A lone tryptophan sits on a strand of this target, a RelE/ParE family toxin from a type II toxin-antitoxin system of Sphingomonas. Around it, strands and helices form a site that mixes hydrophobic and charged side chains.

The target: MAEVVWVGAATDQLVAIAAYIRQFNPKAADETAAKLRSLANSLSTLPRRGRPATADTRELTSVRPYIIRYRVSADGELVIILSVRHSRRRAS

The starting binder, a nanobody: QVQLQESGGGLVQAGGSLRLSCVASGRGASTDKIVWFRQAPGKERKFVAAIGRRSTLYAESVKGRFTISRDNAKNTVHLQMNSLKPEDTAVYYCHSADNSIFRNYWGKGTQVTVSS

In silico complex, binder last:
Amino acid sequence: MAEVVWVGAATDQLVAIAAYIRQFNPKAADETAAKLRSLANSLSTLPRRGRPATADTRELTSVRPYIIRYRVSADGELVIILSVRHSRRRAS
Amino acid sequence: QVQLQESGGGLVQAGGSLRLSCVASGRGASTDKIVWFRQAPGKERKFVAAIGRRSTLYAESVKGRFTISRDNAKNTVHLQMNSLKPEDTAVYYCHSADNSIFRNYWGKGTQVTVSS
């Protein structure tokens, strides 16, 4: 099974997403954060299943409207979660 | 708290080599999972290379030129940078994250400048 590592930018973005939703719906914030964490951490198996993206990265898009971007090592044993962003905030 | 200290940066001619070090210290420090990022002036930090317990990962732009390694006895991770290009000019940061408690640790950075 692949080792899944979250870099600081990705953890900060997940926290920011949850904080934004919490202003309107605390239960939805917890549920969305849990879904995104679980989705990214599920890359411990079949880590290449995400769609190809720029610069040799891949993306998971099944928890709409959020996009998880990651890299996979050549041997499939290491996954680096690079970002969690809203699909309408593609610049940065 | 965990502290990360980078060293080994400097000025080098294109085609040259540098070896960066990242030393982890403090309570709970480990080099099990270290990620190198770099930041050119006015740009976002970009992924360079990572080392986990069993595997390494490189950005495509540095594959074959850079090698990441760990010296557990010294609690140190190295980034060997060969065949350097002006495009490699940046401040290089080592980063450690404890995903179980969502804590992020960064070094202060070390400047690498590659002249043509």

Every structure and outcome here is computed, and nothing has been measured at the bench. Numbering runs sequentially along each chain, with no antibody scheme. Changes are always in the binder, and each mutant is built on the best design so far, the baseline.

## Mutant 1: V35M, L57D, N99W

Binder Val35 rests on target Val7, Leu57 lies against target Arg71, Val72 and Ser73, and Asn99 hydrogen-bonds to the backbone of target Trp6. Grafting these changes onto the starting design improves its predicted grip, making this the baseline.

Asp57 forms a salt bridge with target Arg71, which also gains a hydrogen bond from the binder's Tyr58 backbone. Met35 extends to target Val5, while Trp99 covers target Thr11, Leu14 and Arg37, partly taking over from binder Phe102. Charge pairing and fuller packing may both help.

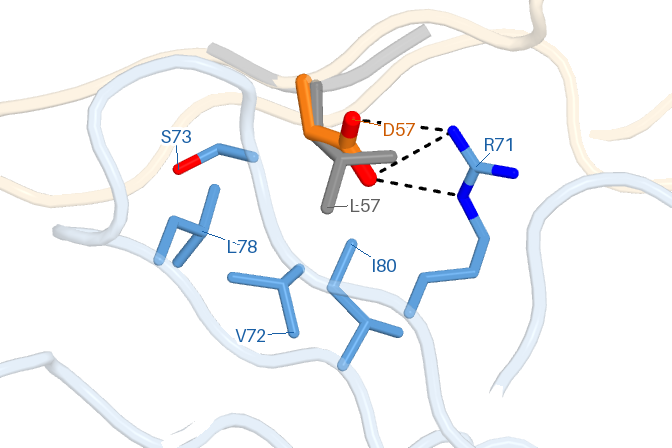
L57D beside target Arg71, Ser73 and Ile80, with the old side chain gray, the new one orange and target residues blue. In every panel, a dashed line is a polar contact in that particular model; the discussion ignores those that don't recur across predictions.

## Mutant 2: K33H, G52T, R53G

Lys33 touches target Val5, Gly52 grazes target Glu3 and Leu78, and Arg53 holds Glu3 through a backbone hydrogen bond. The result is a loss of predicted affinity.

His33 and Thr52 both hydrogen-bond to Glu3, but Gly53 disengages and binder Ser55 lets go of target Asp75 and Glu77. The new bonds apparently cannot repay those losses.

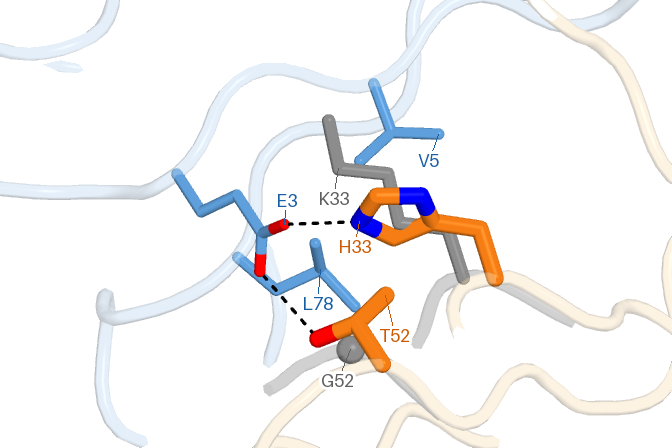
G52T and K33H near target Glu3, Val5 and Leu78.

## Mutant 3: K33W, R53H, S55G

Lys33 and Arg53 meet target Val5 and Glu3, while Ser55 hydrogen-bonds to target Asp75. With these changes, the target is predicted to be bound far worse than by the baseline.

No reliable pose emerges, so contacts cannot explain the drop.

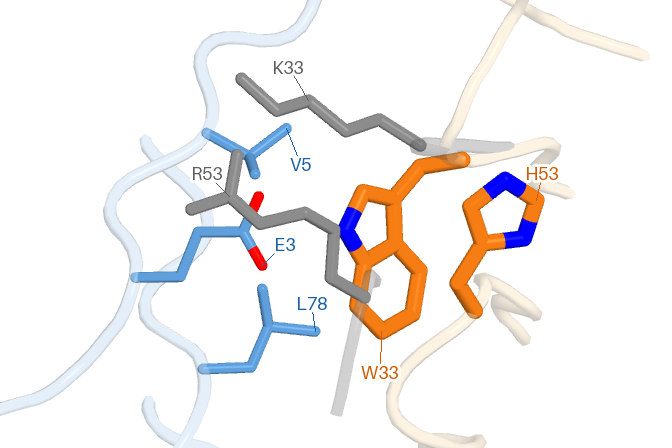
K33W and R53H with target Glu3, Val5 and Leu78.

## Mutant 4: M35V, D57I, A97S

Met35 covers target Val5 and Val7, Asp57 pairs with target Arg71, and Ala97 skims target Trp6 through Gly8. Following the changes, modelled binding is sharply reduced.

Ser97 gains a hydrogen bond to the Trp6 backbone, and Ile57 packs broadly. However, both polar links to Arg71 vanish and Val35 hardly reaches the target, which probably outweighs the gains.

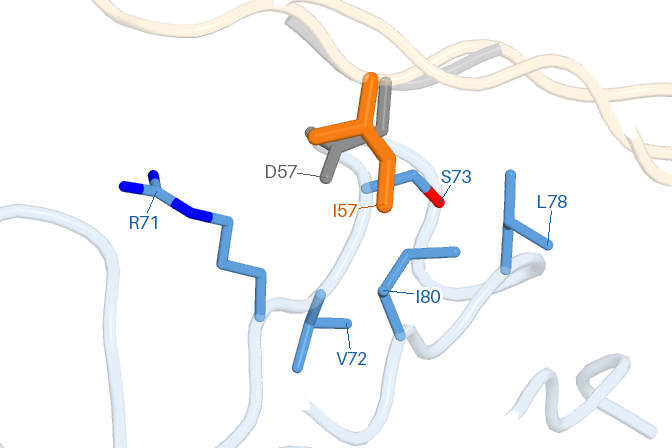
D57I against target Arg71, Ser73 and Ile80.

## Mutant 5: A50H, R53F, Y58R

Ala50 brushes target Leu78 and Ile80, while Arg53 and Tyr58 make backbone hydrogen bonds to target Glu3 and Arg71. We'd expect this mutant to bind much more weakly than the baseline.

Its placement is uncertain, though an arginine introduced near target Arg71 could be repelled.

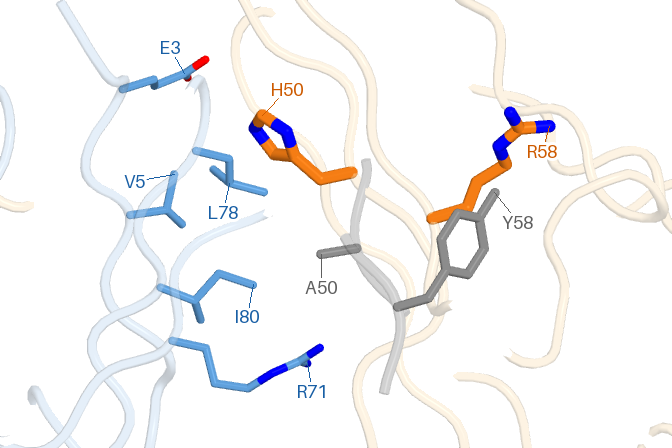
A50H and Y58R with target Arg71, Leu78 and Ile80.

## Mutant 6: D57H, Y58G, A59L

All three original residues meet target Arg71: Asp57 by charge, Tyr58 by backbone and Ala59 only faintly. These changes greatly loosen the baseline's predicted grip.

There is no dependable structure to inspect, but losing the negative charge is a plausible cause.

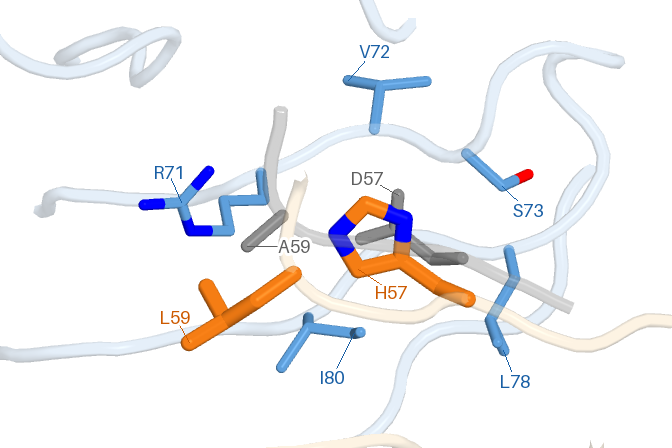
D57H and A59L near target Arg71 and Ser73.

## Mutant 7: R53S, D57N, A59S

Arg53 holds target Glu3, and Asp57 bridges to target Arg71 with Ala59 nearby. Predicted affinity falls steeply.

The binder finds no convincing position. Asparagine has aspartate's shape without its charge, hinting that charge matters, although the other changes may share the blame.

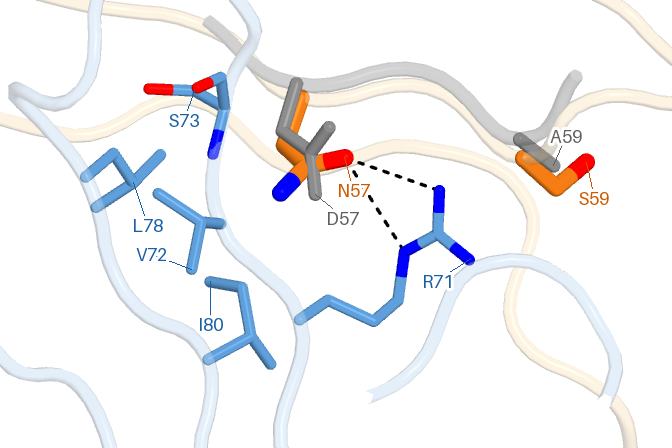
D57N and A59S near target Arg71 and Ser73.

## Mutant 8: M35L, R54N, D57E

Met35 lies on target Val5 and Val7, Arg54 grazes target Glu3, and Asp57 pairs with target Arg71. After these changes, the target is expected to be held far less well.

The pose is unresolved. Glutamate keeps the negative charge, so charge at 57 alone does not rescue this combination.

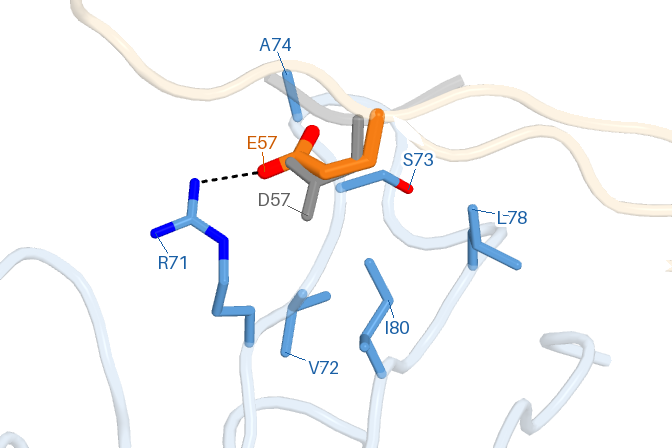
D57E with target Arg71, Ser73 and Ile80.

## Mutant 9: A50G, T56Q, D57G

Ala50 and Thr56 lightly touch target Leu78 and its surroundings, beside Asp57's bridge to target Arg71. Computed binding is greatly reduced.

No trustworthy complex results. The glycines remove the salt bridge and may make CDR2, the second binding loop, too flexible.

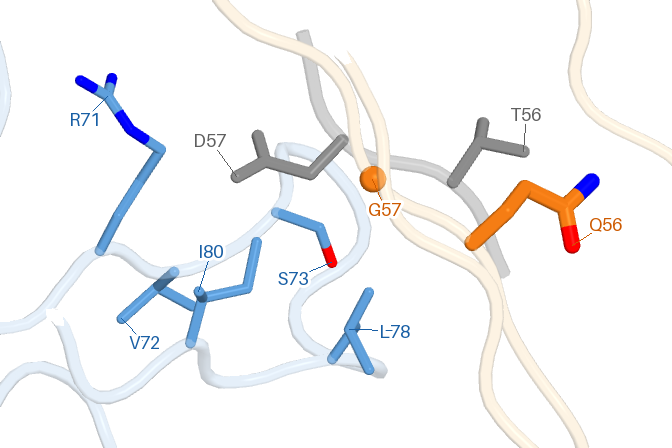
D57G and T56Q near target Arg71, Ser73 and Leu78.

## Mutant 10: G52Y, A97S, W99N

Gly52 and Ala97 make only glancing contacts, whereas Trp99 covers target Thr11, Leu14 and Arg37. We'd expect much weaker binding than the baseline's.

Asn99 retreats to target Trp6, whose backbone Ser97 bonds, and binder Phe102 partly fills the vacancy. Tyr52 gains packing, but hydrogen bonds to target Glu3 and Asp75 disappear. Lost aromatic coverage and crowding in CDR2 are both plausible causes.

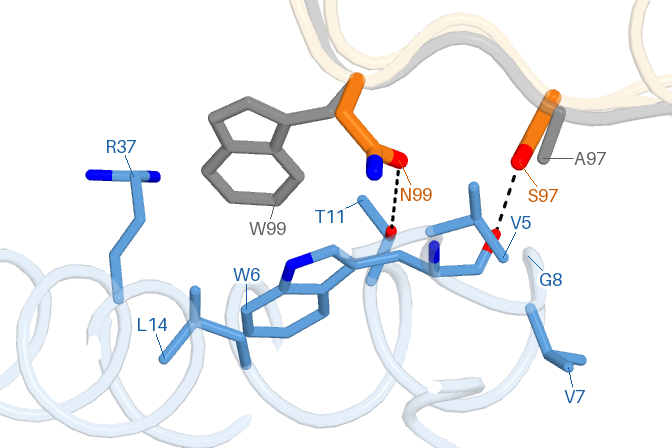
W99N and A97S by target Trp6, Thr11, Leu14 and Arg37.

## Mutant 11: M35F, A97S, W99F

Met35 sits on target Val5 and Val7, Ala97 skims the same strand, and Trp99 lies on target Thr11, Leu14 and Arg37. Grafting in these changes tightens the predicted grip, and this becomes the baseline.

Phe35 adds target Ile80. Ser97 bonds to the target's Trp6 backbone and touches Val7, while Phe99 keeps the helical contacts and adds Trp6. Since A97S also appears in two losing mutants, the phenyl rings may supply the fit it needs, though no change is isolated.

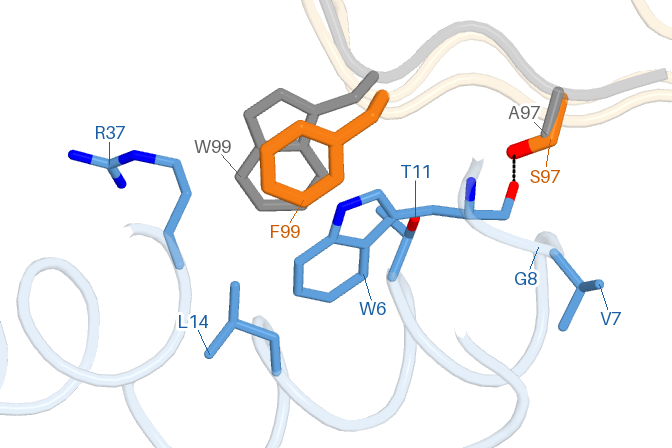
W99F and A97S by target Trp6, Val7, Thr11 and Leu14.

## Mutant 12: F35V, D57L, F99N

Phe35 spans target Val5, Val7 and Ile80, Asp57 pairs with target Arg71, and Phe99 reaches from target Trp6 to the helices. Restoring the starting residues brings a large loss of predicted affinity.

Val35 hardly touches, Asn99 has no stable partner, and Leu57 packs without a salt bridge. Three anchors seem to weaken together.

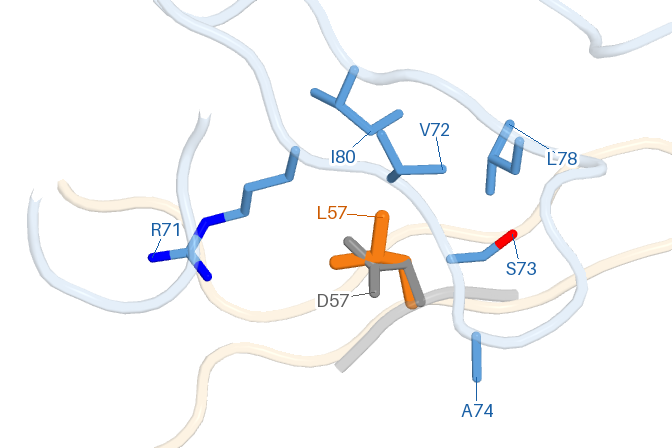
D57L against target Arg71, Val72 and Ser73.

## Mutant 13: G52M, R53H, R54G

Arg53 now has both a salt bridge and a backbone hydrogen bond to target Glu3, which Gly52 and Arg54 merely brush. The target is predicted to be bound far worse.

No clear pose forms, but disrupting the loop facing Glu3 appears costly even with the other anchor residues retained.

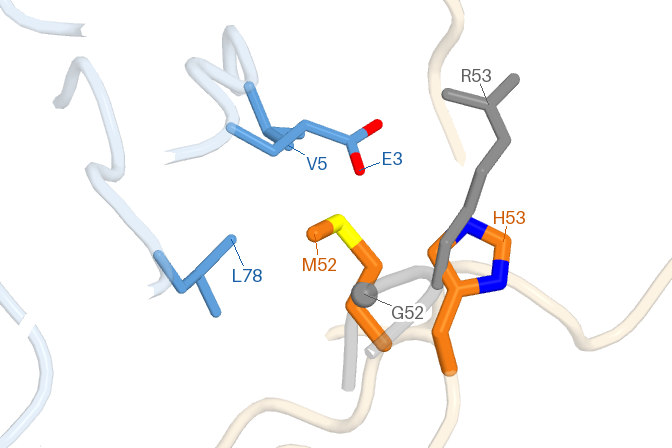
G52M and R53H near target Glu3, Val5 and Leu78.

## Mutant 14: R54T, D57L, F99N

Arg54 grazes target Met1 and Glu3, Asp57 holds target Arg71, and Phe99 covers target Trp6 and the helices. Following the changes, modelled binding drops sharply.

Leu57 still packs, but both polar links to Arg71 go, and Asn99 touches only Trp6. Keeping binder Phe35 evidently cannot compensate.

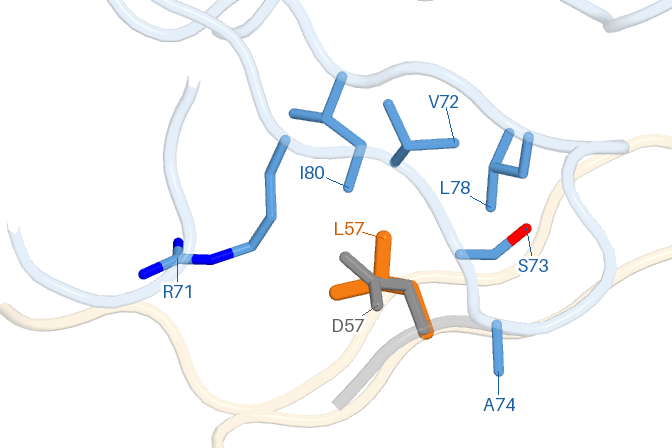
D57L beside target Arg71, Ser73 and Ile80.

## Mutant 15: F35I, S97Y, F99Y

Phe35 and Phe99 cover the target's strands and helices, with Ser97 bonded to its Trp6 backbone. We'd expect weaker binding than the baseline's.

Ile35 makes only faint contact. Tyr97 lies on target Gly8 and Thr11, while Tyr99 takes over the Trp6 hydrogen bond and leaves the helices. Bulk at 97 may push the neighbouring ring aside.

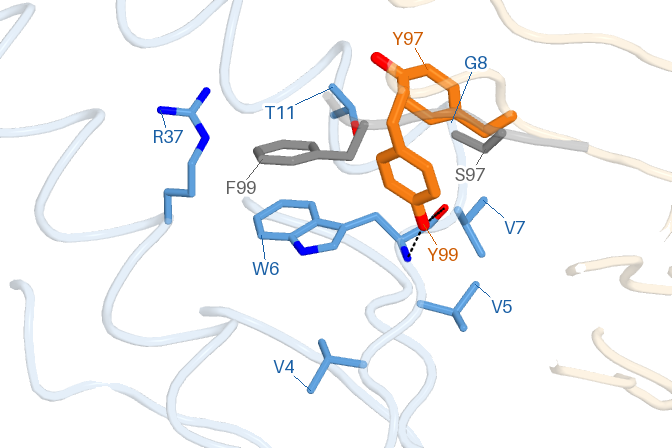
F99Y and S97Y by target Trp6, Gly8 and Thr11.

## Mutant 16: R53K, D57L, F99S

Arg53 and Asp57 form salt bridges with target Glu3 and Arg71, and Phe99 rests on target Trp6 and the helices. These changes loosen the predicted grip dramatically.

Lys53 keeps the backbone bond, but both salt bridges are gone and Ser99 reaches only Trp6. A new bond from binder Asn104 to the target's Gly8 backbone seems too little in return.

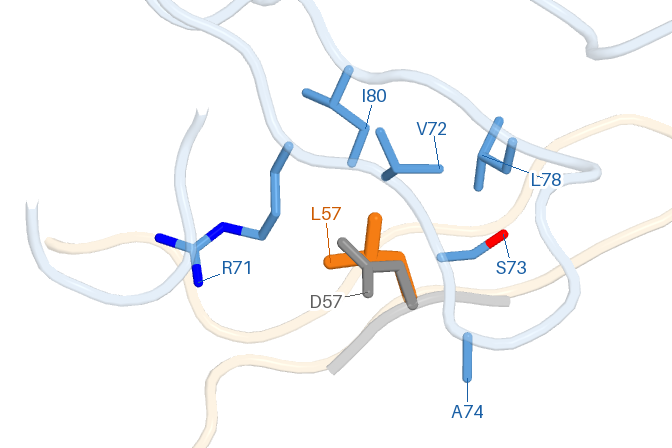
D57L with target Arg71, Val72 and Ile80.

## Mutant 17: G52D, D57W, S97E

Gly52 lies near target Glu3, Asp57 pairs with target Arg71, and Ser97 bonds to target Trp6. Predicted affinity suffers a large loss.

Without a credible pose, repulsion from Glu3 and crowding at binder positions 57 and 97 remain guesses.

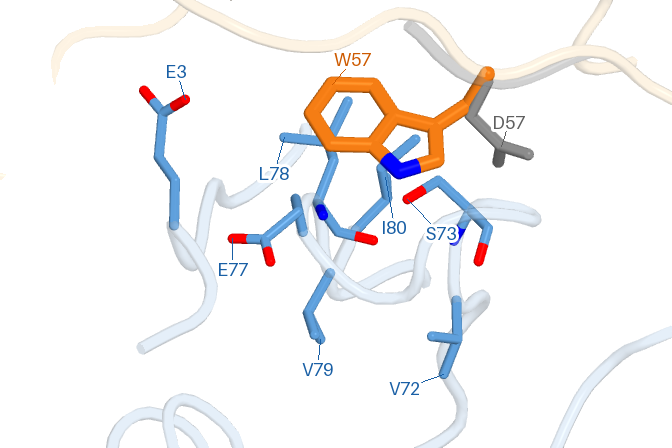
D57W laid onto the baseline's pose, near target Val72, Ser73 and Leu78.

## Mutant 18: R53N, D57A, F99W

Arg53 and Asp57 pair with target Glu3 and Arg71, while Phe99 touches target Trp6, Thr11, Leu14 and Arg37. The target is expected to be bound less well than by the baseline.

Trp99 retains those partners and Asn53 hydrogen-bonds to Glu3, but both salt bridges disappear. Preserved aromatic packing may help explain why the drop is milder than in other mutants lacking Asp57.

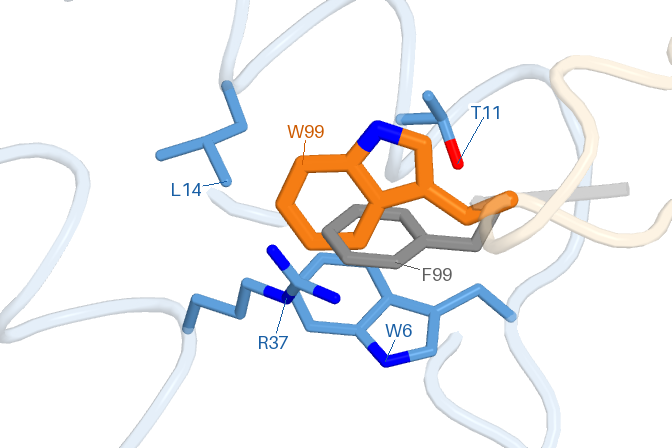
F99W against target Trp6, Thr11, Leu14 and Arg37.

## Mutant 19: R54H, D57E, A59W

Arg54 brushes target Met1 and Glu3, and Ala59 grazes Asp57's partner, target Arg71. Following the changes, computed binding is greatly reduced.

Glu57 keeps the salt bridge and Trp59 meets target Ala55 and Arg71. Yet Phe35 loses target Ile80, Ser97 loses its hold, and binder Lys63 approaches the like-charged Arg71. The larger side chains may shift the whole binder.

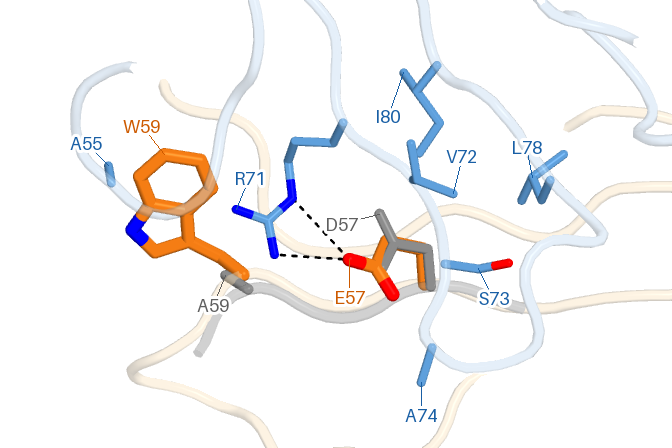
D57E and A59W near target Ala55, Arg71 and Ile80.

## What this target wants

The best design is mutant 11, which carries V35F, L57D, A97S and N99F. It is predicted to bind far better than the start, with a confidently modelled interface.

Its sequence: QVQLQESGGGLVQAGGSLRLSCVASGRGASTDKIFWFRQAPGKERKFVAAIGRRSTDYAESVKGRFTISRDNAKNTVHLQMNSLKPEDTAVYYCHSSDFSIFRNYWGKGTQVTVSS

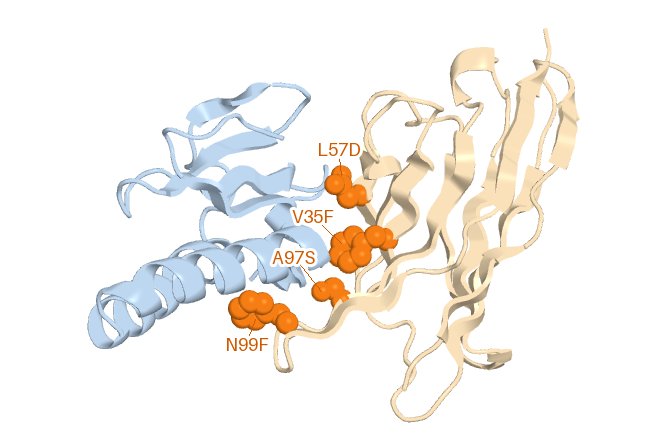
The final complex, with the target pale blue, the binder pale orange and side chains that differ from the start as orange spheres.

The predictions favor hydrophobic rings supported by well-placed polar contacts. Binder Phe35 covers target Val5, Val7 and Ile80. Position 99 suits phenylalanine, or perhaps tryptophan, against target Trp6, Thr11, Leu14 and Arg37, with a small serine at 97 bonding to the target backbone.

In CDR2, they favor a short acid, Asp57, joining the Tyr58 backbone at target Arg71, along with Arg53 at target Glu3 and Ser55 at target Asp75. Every mutant that replaces Asp57 or Arg53 fares worse, even with the charge preserved.

They disfavor small residues at 35 and 99, and bulky ones at 52 and 97. Because the changes always come in groups, these preferences are inferred from combinations.